# Shaping a nanobody against MepB

The target is the MepB protein from Microbacteriaceae: MRTLRARHRDCSEPSADATNADYGAQTLTIDGLTARLRIGRVTPRKVGLFVAVWERGDDGTTRPFAAEGDTELLLVIVRDDAQLGLFTFPRRALCEHGILSVAGEGGKRGFRLYPPWSETSSAQARRTQQWQQGYFETISDLPA

The starting nanobody is: EVQLVESGGGLVQAGGSLRLSCVASGITVSDHLLAWYRQPPGNERDWVATIFRRFTGYADSVKGRFTVSRDNAKNTLYLQMNSLEPEDTATYYCWDDFSDIWGQGTLVTVSS

Folding the sequences together gives this model.
Amino acid sequence: MRTLRARHRDCSEPSADATNADYGAQTLTIDGLTARLRIGRVTPRKVGLFVAVWERGDDGTTRPFAAEGDTELLLVIVRDDAQLGLFTFPRRALCEHGILSVAGEGGKRGFRLYPPWSETSSAQARRTQQWQQGYFETISDLPA
Amino acid sequence: EVQLVESGGGLVQAGGSLRLSCVASGITVSDHLLAWYRQPPGNERDWVATIFRRFTGYADSVKGRFTVSRDNAKNTLYLQMNSLEPEDTATYYCWDDFSDIWGQGTLVTVSS
């Protein structure tokens, strides 16, 4: 469906000023556990997608989500022209791969996603795709 | 083709309840990320609630009063609205994220 592709095209990697709303930010709950929902954004000149995963602190600055916080899952919907998929990252994976901050140190405000259909070439991108693949599922029920 | 059709809107007094329905065709509601949005008169469309698999989420303004659910046998999404306030007056839309299809909306008016 070409309409979905048109919705997700951006000129370049999002700037530091991009808001969580640009990535479809929502907070969901399952059995009392907090899940953060995001939309991966295709980046025109780079393989894969980008997702913003930050919160605003009391001082107005942005920061990565904390491992000590309430984030149990990160759900990221990813799509291209013909594919729709979902990453489900548990807290443990987010910590292991440096996405959540620990004691105020480290973490990321965003990171790259490589679903199985991304043709990665650099060693770093291939390693990232490899670990992410364990949290990925294809959504095969696209609308008729 | 994907279609979403909302119903169940109407006039209700503050404190009352309504249940909105969104009947889907062309998708399977159990497998999709579905949401309710509302557009108050003269304002932008605001997120209300999302359901995806066993996950649900609600805007702060409606938590504890609204419940999103679905009936897979009827391929229908519901929004149960309790303790309605005049500020809940809006046209309510269902939305399927995966197909990016919106319904036509159903008007809810909450009187004082």

The site lies mostly on target strands, where Leu28, Ile30, Leu37, Leu75, Ile77 and Leu86 form a hydrophobic surface. Polar Gln26, Asp31, Arg79 and Glu137 accompany them, as does a loop running from Ile139 to Pro143. Numbering is sequential along each chain and follows no antibody scheme.

All structures and binding outcomes here are computed rather than measured. Each mutant is compared with the parent sequence, meaning the best design so far.

## 1. D31N

What happens when D31N removes a negative charge from CDR1? It is predicted to weaken binding greatly. The binder's Asp31 sits near the like-charged target Asp141, and asparagine rests against that same residue. Relieving repulsion ought to help, so the contacts do not explain the loss.

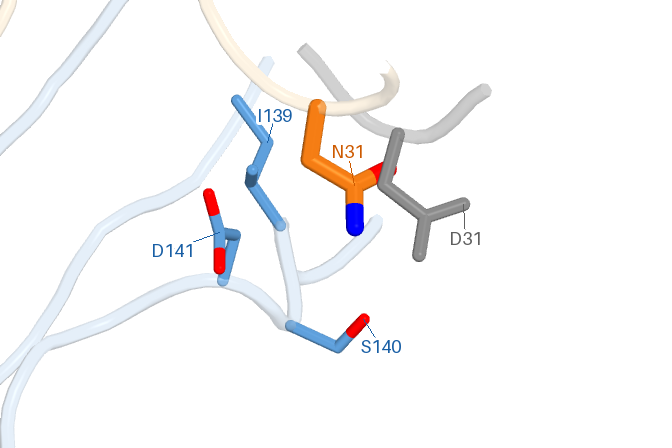
D31N is shown with the old side chain gray, the new one orange, and target Ile139, Ser140 and Asp141 blue. In every panel, a dashed line is a polar contact in that particular model; a bond that most other predictions lack is treated as absent in the text.

## 2. D97E

Does the longer acid of D97E suit CDR3? It is predicted to improve binding, and joins the parent sequence. Glutamate keeps aspartate's salt bridge to target Arg79 and also packs against target Ile77. The extra methylene probably supplies the reach to do both.

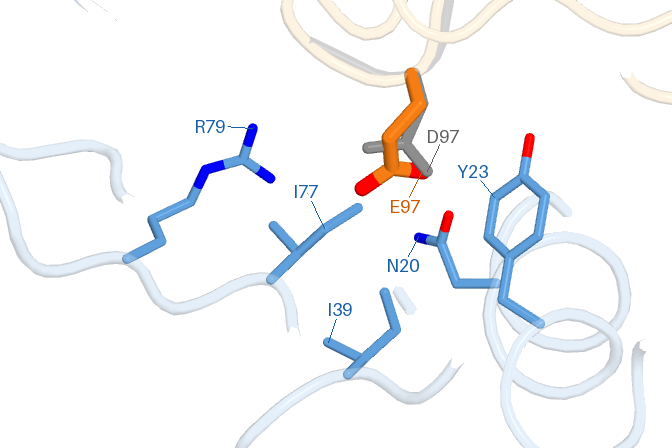
D97E is shown near target Ile77 and Arg79, with the old binder laid onto the new pose.

## 3. T28S

What about T28S, which trims a methyl group from CDR1? This change is expected to help and is carried forward. Neither threonine nor serine holds a lasting contact with the target, so the interface offers no explanation.

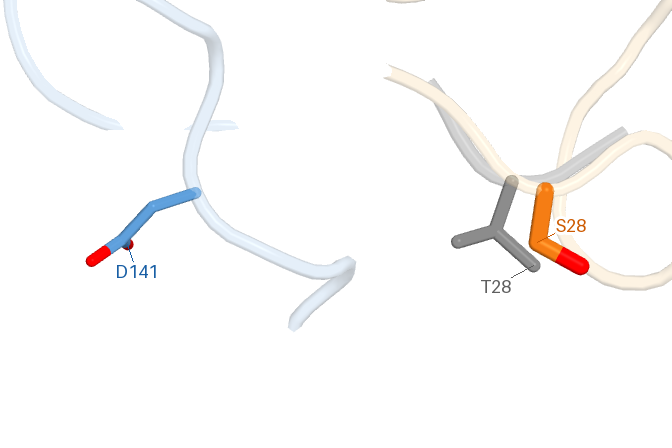
T28S is shown with target Asp141.

## 4. I27K

How does CDR1 take a positive charge, I27K? The mutant is predicted to impair binding severely. In the parent sequence, Ile27 has no stable target partner, and lysine only grazes target Asp141, Leu142 and Pro143. New contacts elsewhere, with target Met1 and Leu4, do not compensate. Isoleucine may support the shape of its own loop.

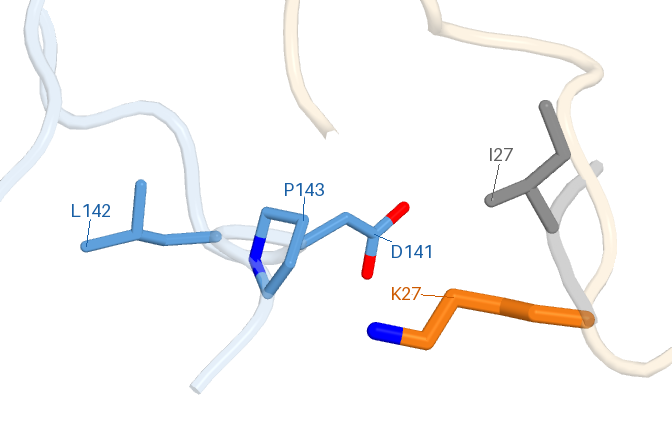
I27K is shown beside target Asp141, Leu142 and Pro143, with the old binder laid onto the new pose.

## 5. L33G+F55Y+Y58W

What comes of changing CDR1 and CDR2 together with L33G+F55Y+Y58W? The combination is expected to hurt badly. Beforehand, binder Leu33 lies against target Leu37, Phe55 fills a hydrophobic patch, and Tyr58 brushes target Thr27. The mutant cannot be placed reliably on the target, and the blame cannot be divided from this result alone.

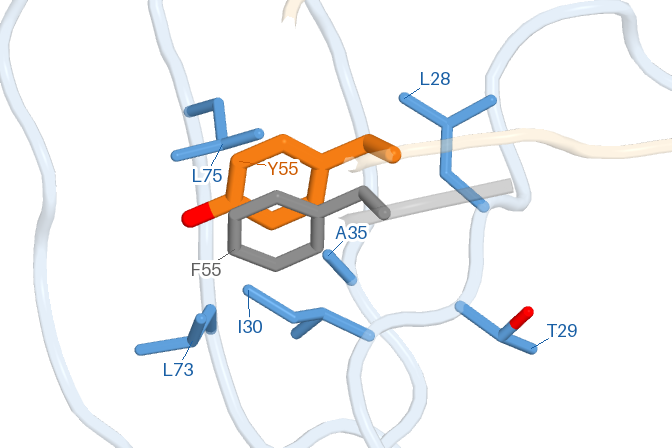
The F55Y change of this mutant is shown with target Leu28, Ile30, Ala35, Leu73 and Leu75.

## 6. F55Y

And F55Y by itself? It too is predicted to weaken binding greatly. Both rings at this CDR2 position meet target Leu28, Ile30, Ala35, Leu73 and Leu75. The likely cost is tyrosine's hydroxyl, to which these side chains offer no hydrogen bond.

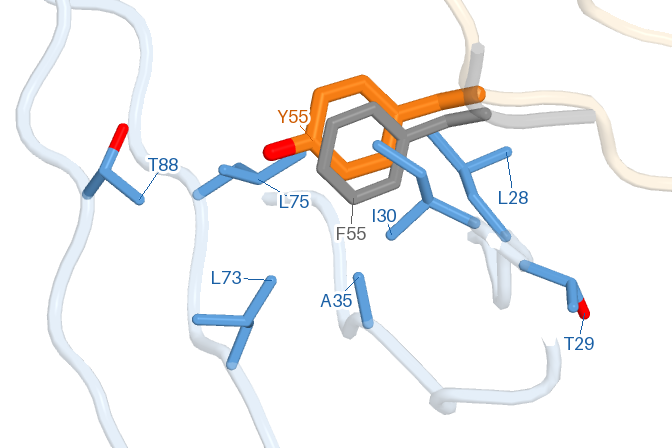
F55Y is shown among target Leu28, Ile30, Ala35, Leu73, Leu75 and Thr88.

## 7. Y58L

What if Y58L trades a CDR2 ring for a branched chain? This is predicted to impair binding sharply. Tyrosine only skims target Thr27, and leucine keeps no regular contact. So small a difference hardly explains the result, though the ring may matter within the nanobody.

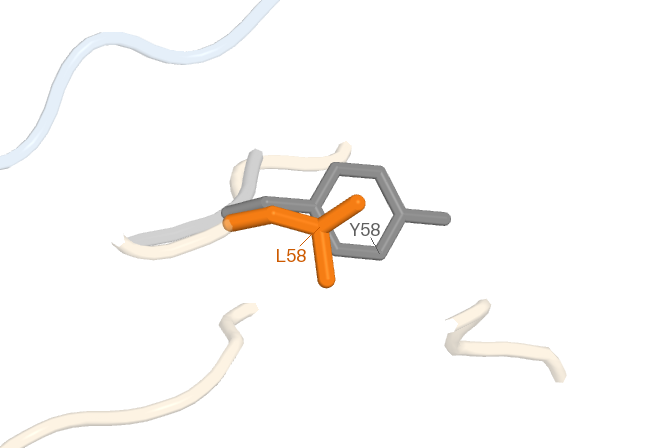
Y58L is shown with no target residue close enough to draw.

## 8. F55M+T56S+D100N

How does F55M+T56S+D100N, spanning CDR2 and CDR3, fare? It is predicted to strengthen binding, and all three changes enter the parent sequence. Met55 keeps target Leu28, Ile30 and Leu75 while giving up Ala35 and Leu73. Ser56 preserves the backbone hydrogen bond to target Thr29, and binder position 100 has no settled contact before or after.

Elsewhere, binder Tyr37 gains a hydrogen bond to target Gln26, and binder Phe52 reaches target Leu75. Flexible methionine may let its neighbours seat better, but this mutant does not isolate any one change.

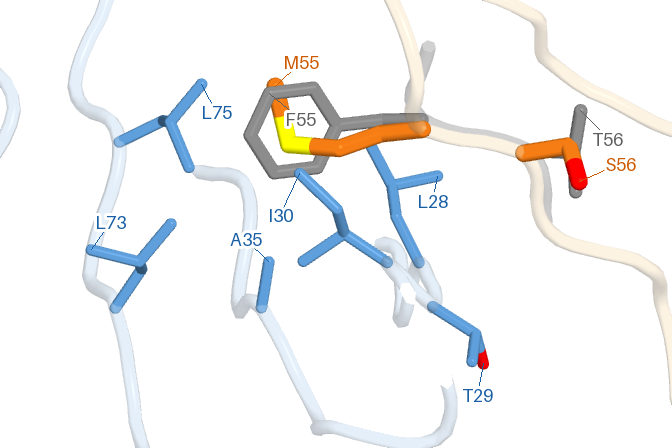
F55M+T56S is shown with target Leu28, Thr29, Ile30 and Leu75.

## 9. F52H+R54E+F98L

What follows when F52H+R54E+F98L replaces two rings and reverses a charge? The trio is expected to hurt greatly. In the parent's CDR2, Phe52 covers target Leu75 and Leu86, while Arg54 lies on target Ile30 and pairs with target Asp31. In CDR3, Phe98 meets target Leu84 and Ile139. No dependable arrangement emerges for the mutant. Charge repulsion and lost hydrophobic packing are both plausible causes.

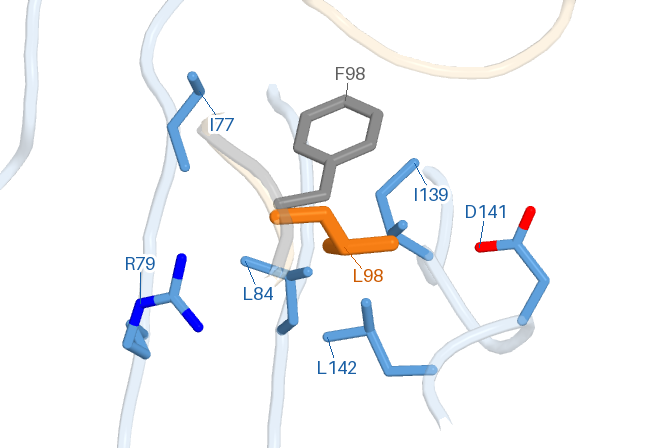
F98L is shown near target Arg79, Leu84 and Ile139, with the mutant laid onto the parent's pose.

## 10. R53H

Can histidine stand in for arginine in CDR2, as R53H? The swap is predicted to weaken binding substantially. A salt bridge to target Glu137 gives way to packing on target Ile139, probably because histidine is shorter and mostly neutral. The nanobody shifts, gaining some contacts but losing those of its Glu97 with target Ile77 and Arg79, and of its Phe52 with target Leu75.

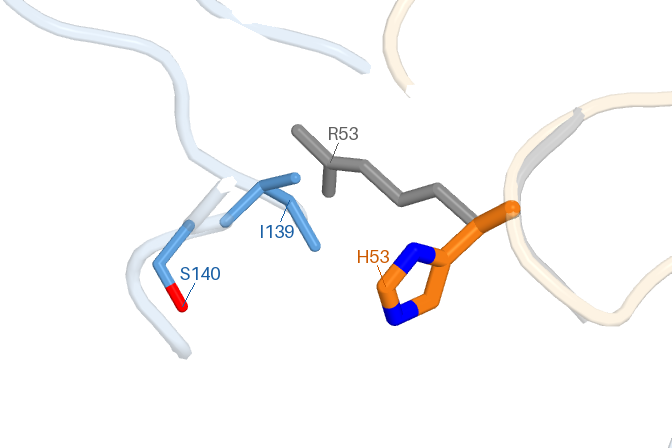
R53H is shown with target Ile139 and Ser140, with the old binder laid onto the new pose.

## 11. D31N+T50R+S56Y

Where does D31N+T50R+S56Y lead? It is predicted to impair binding heavily. Binder Asp31 now lacks a steady partner, but in CDR2, Thr50 hydrogen-bonds to target Gln26 and touches target Leu28, and Ser56 pairs backbones with target Thr29. The mutant's placement is uncertain. Bulkier side chains may crowd this strand, although D31N was already unfavorable alone.

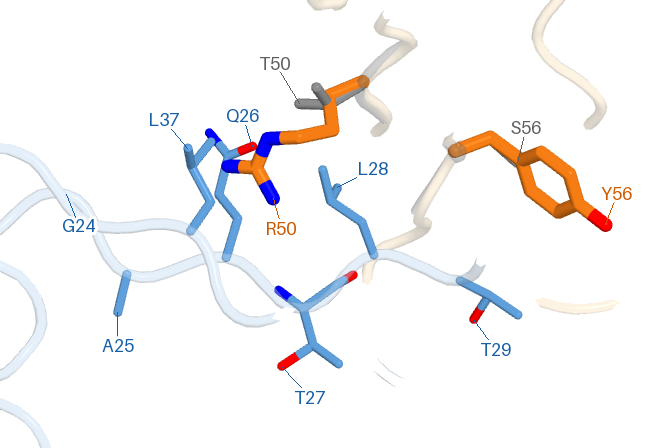
T50R+S56Y is shown along target Gln26 to Thr29, with the mutant laid onto the parent's pose.

## 12. S99R

Does a long, positive side chain in CDR3, S99R, make a difference? Predicted binding stays about the same, so the parent sequence keeps serine. Arginine turns a glancing touch on target Leu142 into fuller packing, and the nanobody shifts, with no apparent net benefit.

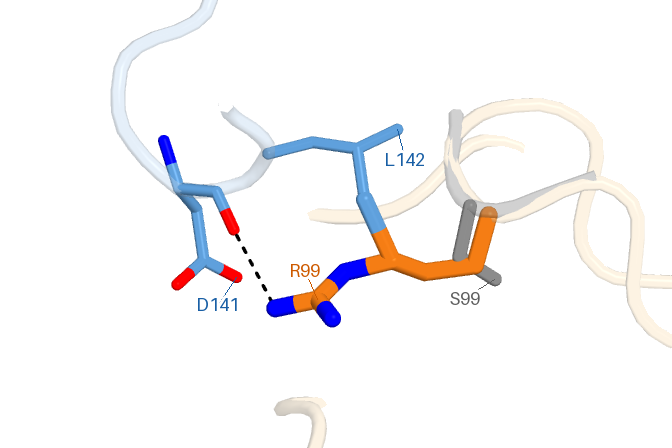
S99R is shown beside target Asp141 and Leu142.

## 13. G57L

What does G57L do by adding a side chain to CDR2? It is expected to hurt severely. Gly57 lightly touches target Thr27 and Leu28, whereas the leucine mutant yields no trustworthy complex. Perhaps there is too little room, or the binder needs glycine's backbone freedom.

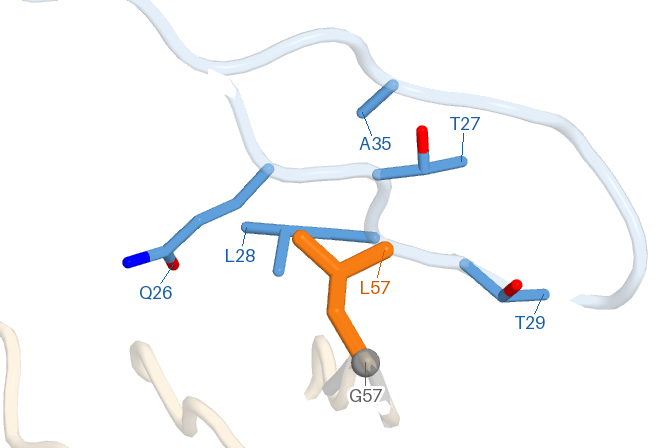
G57L is shown near target Thr27 and Leu28, with the mutant laid onto the parent's pose.

## 14. M55F

What if M55F restores the original CDR2 ring? The reversal is predicted to weaken binding. Phenylalanine regains target Ala35 and Leu73, but binder Phe52 loses target Leu75. This isolates a preference for methionine, possibly because it shares the patch more easily with Phe52.

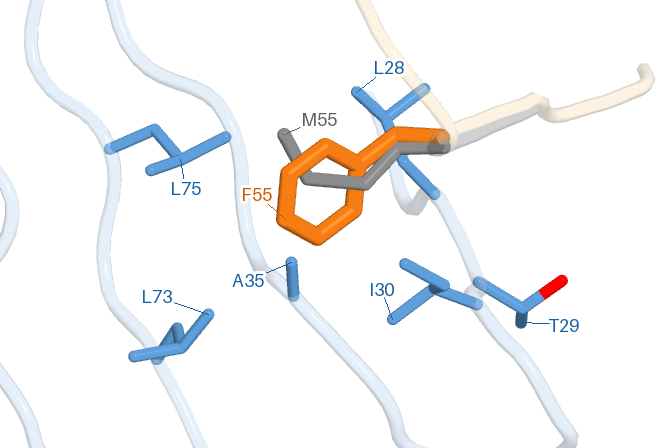
M55F is shown with target Leu28, Ile30, Ala35, Leu73 and Leu75.

## 15. M55F+S56T+E97L

How do two CDR2 reversals combine with a CDR3 leucine in M55F+S56T+E97L? Together they are predicted to impair binding. Phe55 resumes its wider packing, and Thr56 keeps the bond to target Thr29. Glu97's packing on target Ile77 and backbone hydrogen bond to Arg79 give way to faint leucine contacts. The nanobody moves, and its Tyr37 and Thr50 lose their hydrogen bonds to target Gln26. Since M55F is unfavorable alone, leucine's share is unclear.

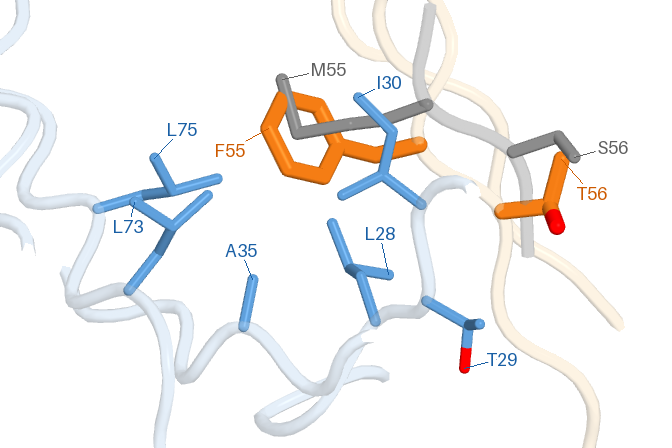
M55F+S56T is shown with target Leu28, Thr29, Ile30 and Leu75.

## What MepB wants from a binder

The best design carries T28S+F55M+T56S+D97E+D100N and is predicted to bind far better than the start, with a confidently modelled interface.

Its sequence is: EVQLVESGGGLVQAGGSLRLSCVASGISVSDHLLAWYRQPPGNERDWVATIFRRMSGYADSVKGRFTVSRDNAKNTLYLQMNSLEPEDTATYYCWDEFSNIWGQGTLVTVSS

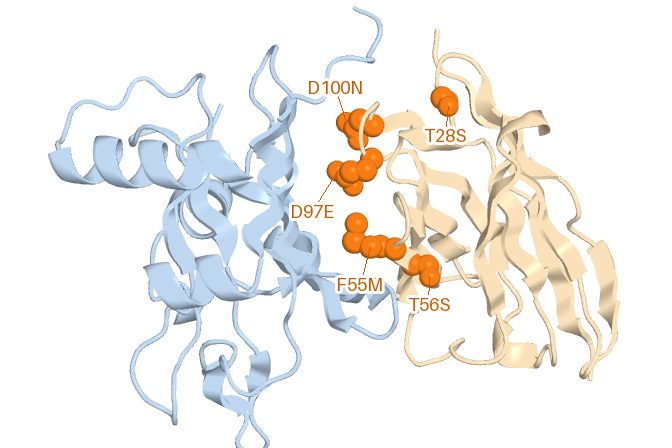
The final complex is shown with the target pale blue, the binder pale orange, and side chains that differ from the start as orange spheres.

The predictions favor hydrophobic cover for the target's strands, supplied by binder Leu33, Phe52, Met55 and Phe98. At position 55, flexible methionine is preferred to phenylalanine, and phenylalanine to tyrosine. At position 97, glutamate is preferred to aspartate and reaches both target Ile77 and Arg79.

Around this core, the favored binder pairs Arg53 with target Glu137 and Arg54 with target Asp31. Its Tyr37 and Thr50 hydrogen-bond to target Gln26, and its small Ser56 pairs backbones with target Thr29.

The predictions argue against a hydroxyl-bearing ring at binder position 55, histidine at 53 and bulk at 57. They also favor binder Ile27, Ser28, Asp31 and Tyr58, so a residue that makes little contact with the target is not necessarily free to change.